Substitutions in a minibinder designed against twitching motility protein PilT

The target was twitching motility protein PilT from Anaeropeptidivorans aminofermentans, possibly a single domain of it.

Target sequence: MIQILAGEKGQGKTKKLIELANEASKNVDGNVVFIDDDNRHMYDLHYGIRFVETSKYKICDYKVMIGFIYGIISQNGDIQKIFIDGLGNIISSIPDEDVVNFCEILERISIDYSVDFVLIYSKPMSKVSEAIKKYAI

Starting minibinder sequence: NEEEEELEEMIEALEEERKKAIKIEKKLAKIGDEGEEAAGLRFALKLTIERIEVLQGYIERLKEEIQ

In silico complex, binder last:
Amino acid sequence: MIQILAGEKGQGKTKKLIELANEASKNVDGNVVFIDDDNRHMYDLHYGIRFVETSKYKICDYKVMIGFIYGIISQNGDIQKIFIDGLGNIISSIPDEDVVNFCEILERISIDYSVDFVLIYSKPMSKVSEAIKKYAI
Amino acid sequence: NEEEEELEEMIEALEEERKKAIKIEKKLAKIGDEGEEAAGLRFALKLTIERIEVLQGYIERLKEEIQ
Repeated sequence: MIQILAGEKGQGKTKKLIELANEASKNVDGNVVFIDDDNRHMYDLHYGIRFVETSKYKICDYKVMIGFIYGIISQNGDIQKIFIDGLGNIISSIPDEDVVNFCEILERISIDYSVDFVLIYSKPMSKVSEAIKKYAI
Repeated sequence: NEEEEELEEMIEALEEERKKAIKIEKKLAKIGDEGEEAAGLRFALKLTIERIEVLQGYIERLKEEIQ
């Protein structure tokens, strides 16, 4: 299952994502991963959450991010949820068609590996296409 | 107390990650550094080392709180 937190920057989405990640770490029978482009929020997360900082890698587009996610899943058995912050420069400036494709690929990964995704999408809901709004929470 | 139990759990998690890193290093020594399998193991090792560093940070912060 894929869920998005949509909204403008500064509307508390990162805090909400962290709250969801910490809640998930208490309730799931597997590993929780939190992906972010920097480490400013790392210590707000429970230590049992596997924190991954993407700034240490060359992730320049969404297809590289997909490969990165595959790599994480292949190296860490029993991942049940992946929370993703820091996608702003990867998905906020590409055509809506490519954002839809990104979400559809994550849906396939979710089904194939039994992993749920929650990601931040830095666009106001009024500017989110209908094809992407179906993932909005 | 609860803080000391949490610290022990963090230390155990750190030791598990260190054992994982050693296993990856042993595999790399066996197969050499060429090919897709070696590239995958180097990626896994980097992720494991980064998690070790993160856990060390959590442990240091909790030790400071306990004094």

Every structure and every effect reported here came from computational prediction, and none was measured.

1. L47I/R51H/Y58K, made in the starting design, was expected to weaken the complex greatly. All three positions lay on the binder's second helix. Binder L47 had grazed target V52, Y57, I72 and N76, and binder R51 had rested against target R50 despite their shared positive charge. Binder Y58 had packed against target Y43, L45, H46 and Y47 while hydrogen bonding to the backbone of M42 and L45. The mutant could not be placed reliably on the target. Exchanging a well-packed ring for a flexible, charged lysine was a plausible cost, but the three substitutions were not separated. The starting design remained the template, the best design so far.

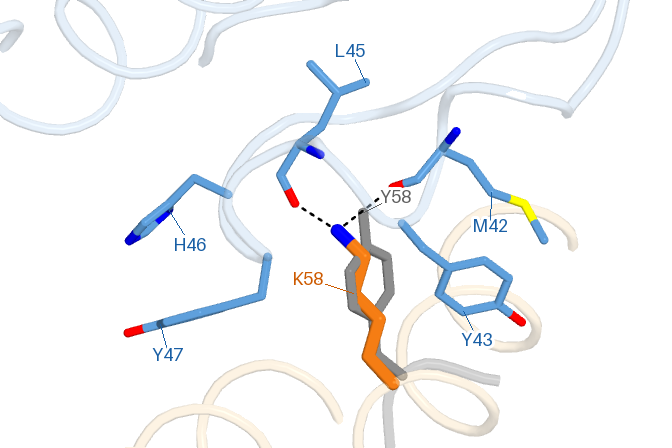
Binder Y58K beside target M42, Y43, L45, H46 and Y47, with the old side chain in gray, the new one in orange and target residues in blue. Throughout, dashed lines are the polar contacts of just the one model drawn; only those that persist from model to model count as bonds in the text.

2. The predicted binding of the A44K/L47I/R51V mutant fell below that of the template. Binder A44, also on the second helix, had packed against target Q75, while L47 and R51 had made the contacts described above. No dependable binding mode emerged. Lysine may have been too large for the alanine's place, and isoleucine and valine, which branch near the backbone, suit a helix less well than the residues they replaced. No single cause could be assigned, and none of the substitutions was kept.

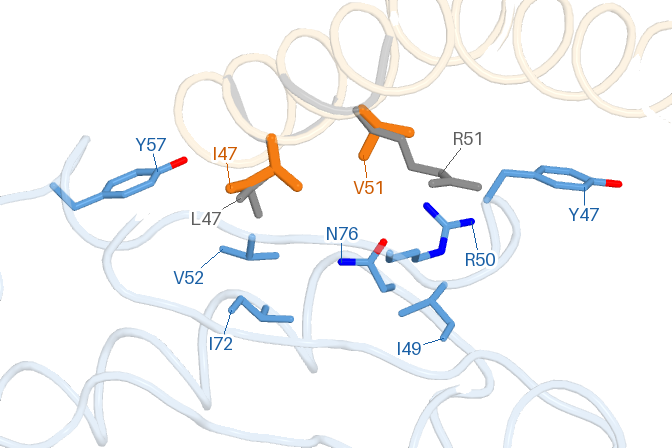
Binder L47I and R51V, superimposed on the template's pose, with target Y47, I49, R50, V52, Y57, I72 and N76.

3. When K46R/Y58F was applied, predicted binding went up. Binder R46, like the lysine before it, hydrogen bonded to the backbone of target K56 and packed against target Y57. Binder F58 still lay against target Y43 and Y47, but lost the tyrosine's backbone hydrogen bonds and its packing with L45 and H46. Elsewhere, binder L55 gained contact with target Y47, and binder F43 lost contact with target Y57. The ring at position 58 therefore seemed to matter more than its hydroxyl group, although the gain could not be credited to either substitution alone. This mutant became the template.

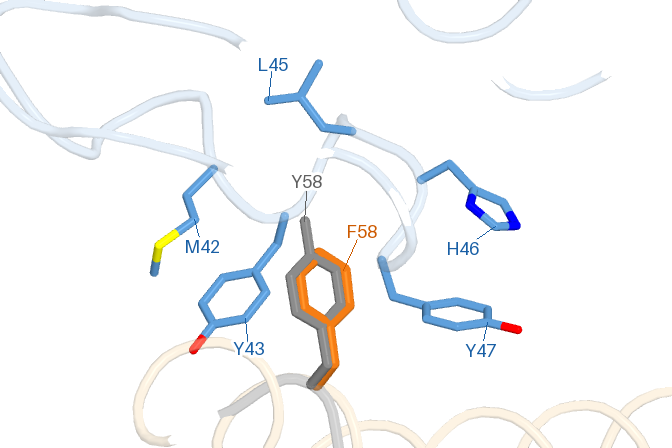
Binder Y58F with target M42, Y43, L45, H46 and Y47.

4. R51D rendered the binder far less potent in the prediction. In the template, binder R51 packed against target R50 and hydrogen bonded to the backbone of target Y47 and I49. Charge alone would have favored an aspartate beside the target's arginine, yet the mutant found no convincing pose. The arginine's reach and its ability to donate hydrogen bonds, both lacking in aspartate, probably outweighed the repulsion. R51 was retained.

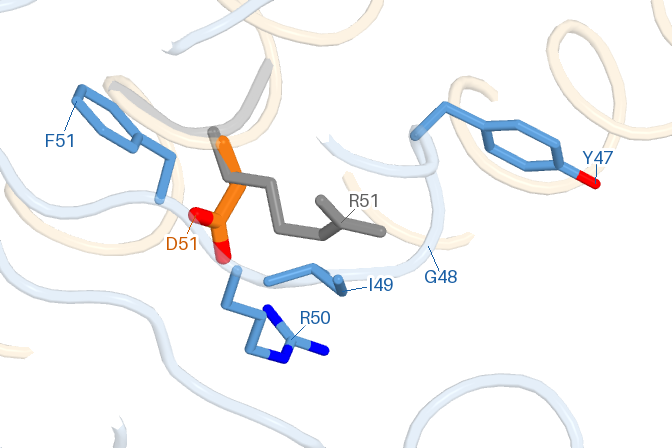
Binder R51D, superimposed on the template's pose, with target Y47, G48, I49, R50 and F51.

5. R61T was expected to make the complex much weaker. Binder R61, toward the end of the second helix, had packed against target Y43, whereas threonine made no lasting contact with the target. Arginine can lay its long chain and flat, charged tip against an aromatic ring, and threonine was probably too short to substitute. The template was unchanged.

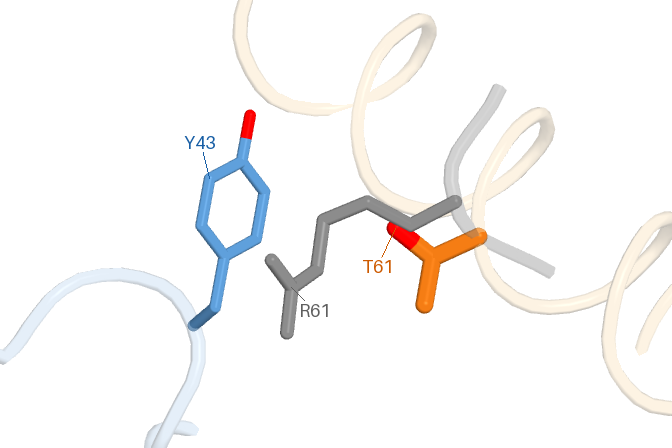
Binder R61T with target Y43.

6. In modelled binding, the R61Y mutant underperformed the template by a wide margin. The new tyrosine only brushed target Y43, and binder L55 lost its packing against target Y47. Together with R61T, this suggested that size alone was insufficient, and that arginine's flexible reach or positive charge suited the target ring better. R61 was again retained.

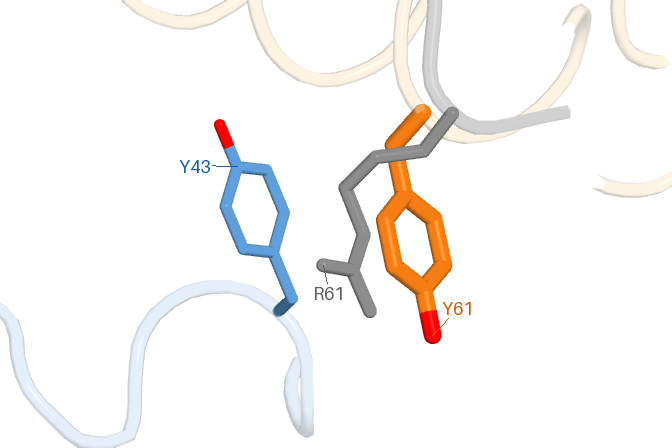
Binder R61Y with target Y43.

7. With F43E, predicted binding went down sharply. Binder F43, on the second helix, had packed against F68, G71, I72 and Q75 on a helix of the target. The mutant had no well-defined position on the target. That patch was largely nonpolar, and the absence of a side chain at target G71 presumably left room for a ring. Glutamate would have removed this packing and placed a charge in poorly compatible surroundings. The substitution was discarded.

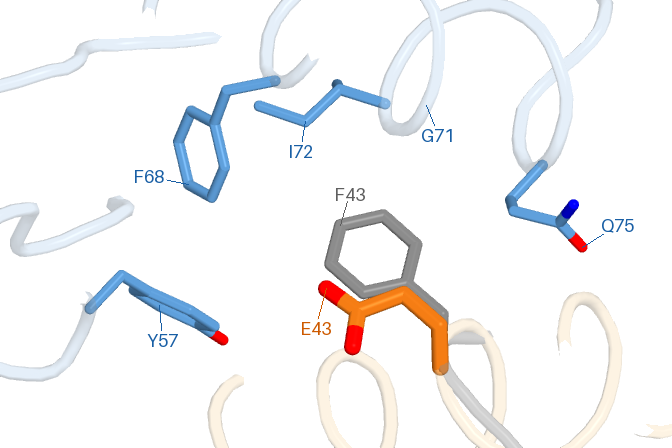
Binder F43E, superimposed on the template's pose, with target Y57, F68, G71, I72 and Q75.

8. I49K made the binder more potent in the model. Neither isoleucine nor lysine at this second-helix position touched the target consistently, so the contacts did not explain the gain. An indirect effect was possible, since lysine generally favors helices and tolerates solvent better than isoleucine. I49K joined K46R/Y58F in the template.

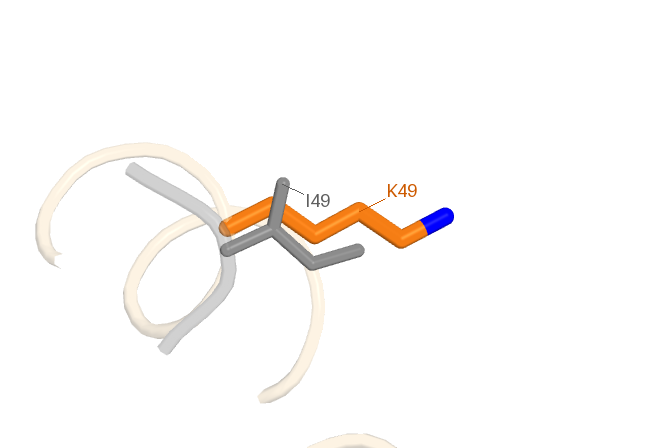
Binder I49K, with no target residue near enough to be drawn.

9. E9M/L47F/R61K was expected to weaken the complex substantially. On the binder's first helix, E9 had hydrogen bonded to target Y47, which methionine merely grazed. Binder L47 had packed against target I72, and phenylalanine extended this contact to target R50, V52 and N76. Binder K61 still packed against target Y43. Broader contact at position 47 thus did not secure a better prediction. The lost hydrogen bond, crowding by the larger ring or the loss of arginine's flat tip could each have contributed. The template was left as it was.

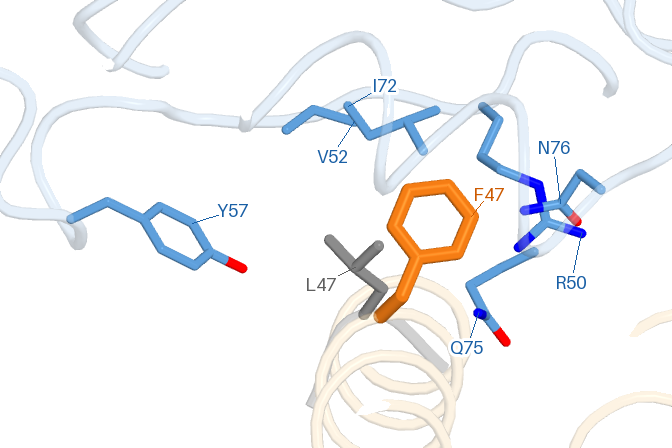
Binder L47F with target R50, V52, Y57, I72, Q75 and N76.

10. The M10Q mutant's computed binding lagged far behind the template's. Binder M10, on the first helix, had packed against Y47 in a loop of the target, and with glutamine the complex could not be modelled with confidence. Because the two side chains are similar in length, the likely problem was a polar amide where the target ring needed a nonpolar partner. M10 was retained.

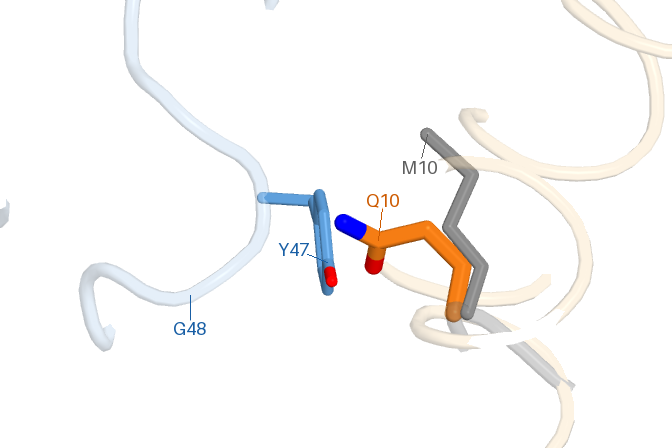
Binder M10Q, superimposed on the template's pose, with target Y47 and G48.

11. When F58I/R61F was introduced, predicted binding dropped steeply. Binder F58 had packed against target Y43, L45 and Y47, and binder R61 against target Y43. No reliable pose was obtained. Both replacements were hydrophobic, but isoleucine lacked the flat face of a ring, and an aromatic residue at position 61 had already fared poorly in R61Y. The contribution of F58I could not be isolated, and neither substitution was adopted.

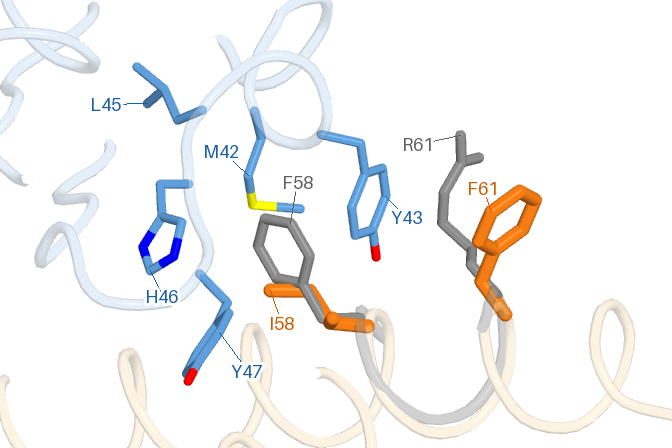
Binder F58I and R61F, superimposed on the template's pose, with target M42, Y43, L45, H46 and Y47.

12. T48Y/R51L left the binder much less potent by prediction. Binder T48, on the second helix, had made no persistent target contact. Binder R51 had packed against target R50 and hydrogen bonded to the backbone of target Y47. The mutant's placement was uncertain. Leucine removed the charge repulsion but could not donate a side-chain hydrogen bond, consistent with the interpretation of R51D, although the bulky tyrosine may also have interfered. The template was kept.

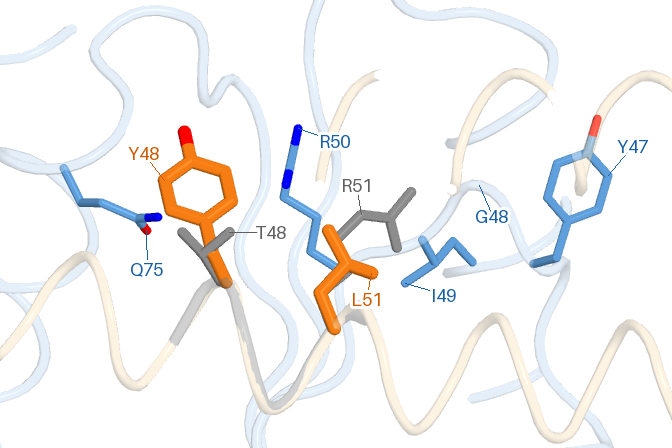
Binder R51L and T48Y, superimposed on the template's pose, with target Y47, G48, I49, R50 and Q75.

13. E9D/E12R/A13L was expected to strengthen the complex. All three substitutions lay on the first helix. Binder D9 preserved the hydrogen bond to target Y47 and also packed against it. Binder L13 reached the same ring, where alanine had made no steady contact, while position 12 had no stable target partner before or after. Binder L55 lost its contact with target Y47. Fuller enclosure of this tyrosine by the first helix was a reasonable explanation, though no substitution was tested alone. All three were carried into the template.

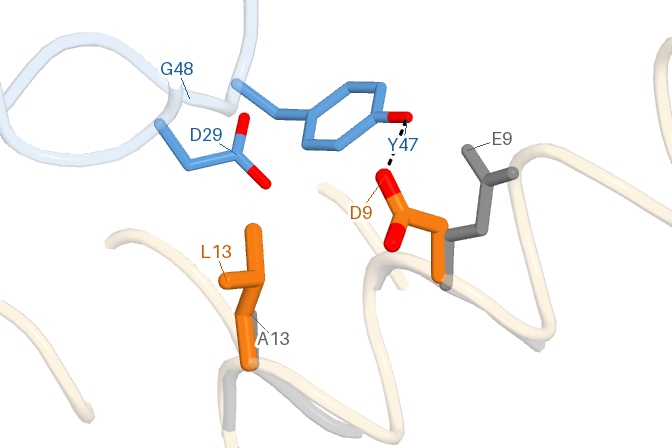
Binder E9D and A13L with target D29, Y47 and G48.

14. Predicted binding of the M10Q/V54F mutant was far poorer than that of the template. Binder M10 had packed against target Y47, and binder V54, on the second helix, had lightly touched target M42 and Y43. The model did not settle on a trustworthy pose. M10Q alone had caused a large decline in the previous template and could have accounted for this one, so little could be concluded about V54F. Both were discarded.

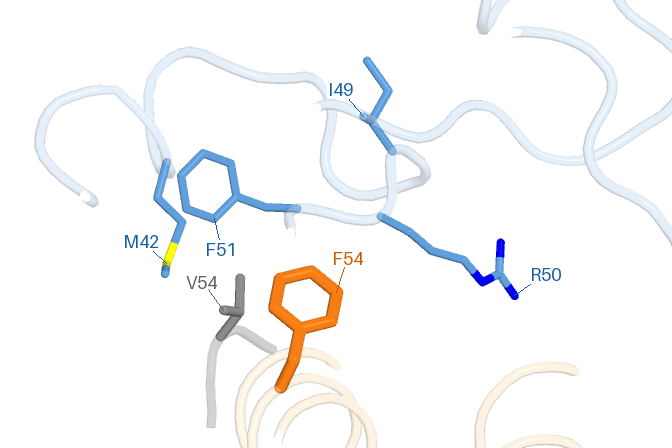
Binder V54F with target M42, I49, R50 and F51.

15. With E60A, predicted binding stayed about level. Binder position 60, on the second helix, made no sustained target contact as either glutamate or alanine. Its tolerance, next to the sensitive R61, was consistent with neighboring residues pointing in different directions around a helix. The template kept E60.

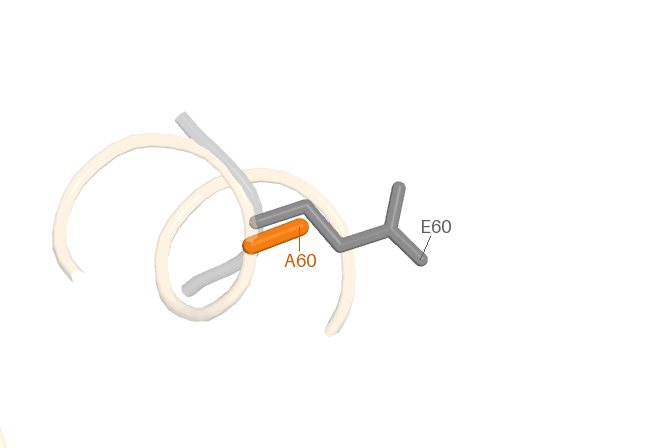
Binder E60A, with no target residue near enough to be drawn.

16. N1S/L14V/K63R left the binder about as potent as the template in the prediction. The positions lay in the binder's N-terminal loop, first helix and second helix, respectively, and none engaged the target steadily before or after. Conservative changes without target partners would be expected to matter little. They were not adopted.

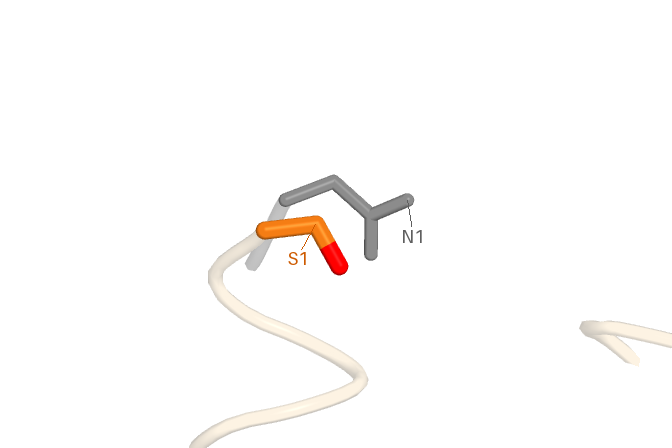
Binder N1S, with no target residue near enough to be drawn.

The best design overall was mutant 13, which carried E9D/E12R/A13L/K46R/I49K/Y58F relative to the start. It was predicted to bind far better than the starting design, and its interface was modelled with confidence.

Final minibinder sequence: NEEEEELEDMIRLLEEERKKAIKIEKKLAKIGDEGEEAAGLRFALRLTKERIEVLQGFIERLKEEIQ

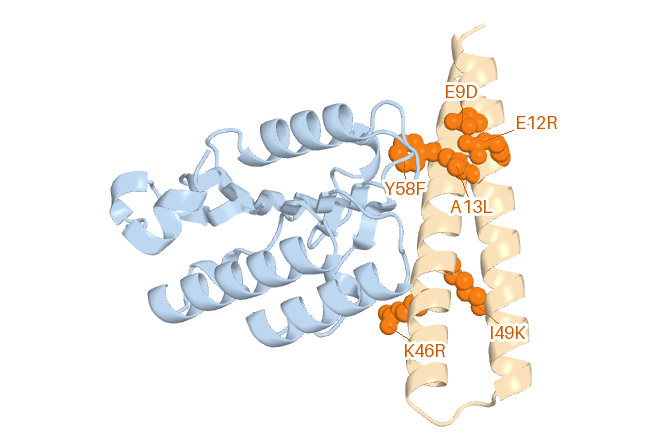
The whole final complex, with the target in pale blue, the binder in pale orange and side chains differing from the start as orange spheres.

The predictions favored a binder that covered the target's aromatic and nonpolar patches and offered hydrogen bonds alongside them. Around target Y47, they favored nonpolar side chains at binder positions 10 and 13 (M and L) and a hydrogen-bonding carboxylate at 9 (D), with further packing from binder E6. An aromatic ring at binder 58 bridged target Y47 and Y43 and needed no hydroxyl, while arginine at 61 was the preferred partner for target Y43. On the target's helical patch, phenylalanine at binder 43 covered F68, G71 and I72, flanked by binder A44 against target Q75 and binder L47 against target I72.

Among polar contacts, the predictions favored arginine at binder 51, which bonded to the target backbone despite lying beside target R50. Other contacts were present in the best design but were not tested individually: binder E17 formed a salt bridge with target R50, and binder K20, R46 and E50 hydrogen bonded to target N76, the K56 backbone and Y57, respectively. Lysine was favored over isoleucine at binder 49 without any steady target contact. The predictions argued against a polar residue at 10, a negative charge at 43, a short or aromatic residue at 61, and replacing R51 on the basis of charge alone. Removing the ring at 58 and altering L47 also looked unfavorable, but both were tried only together with other substitutions.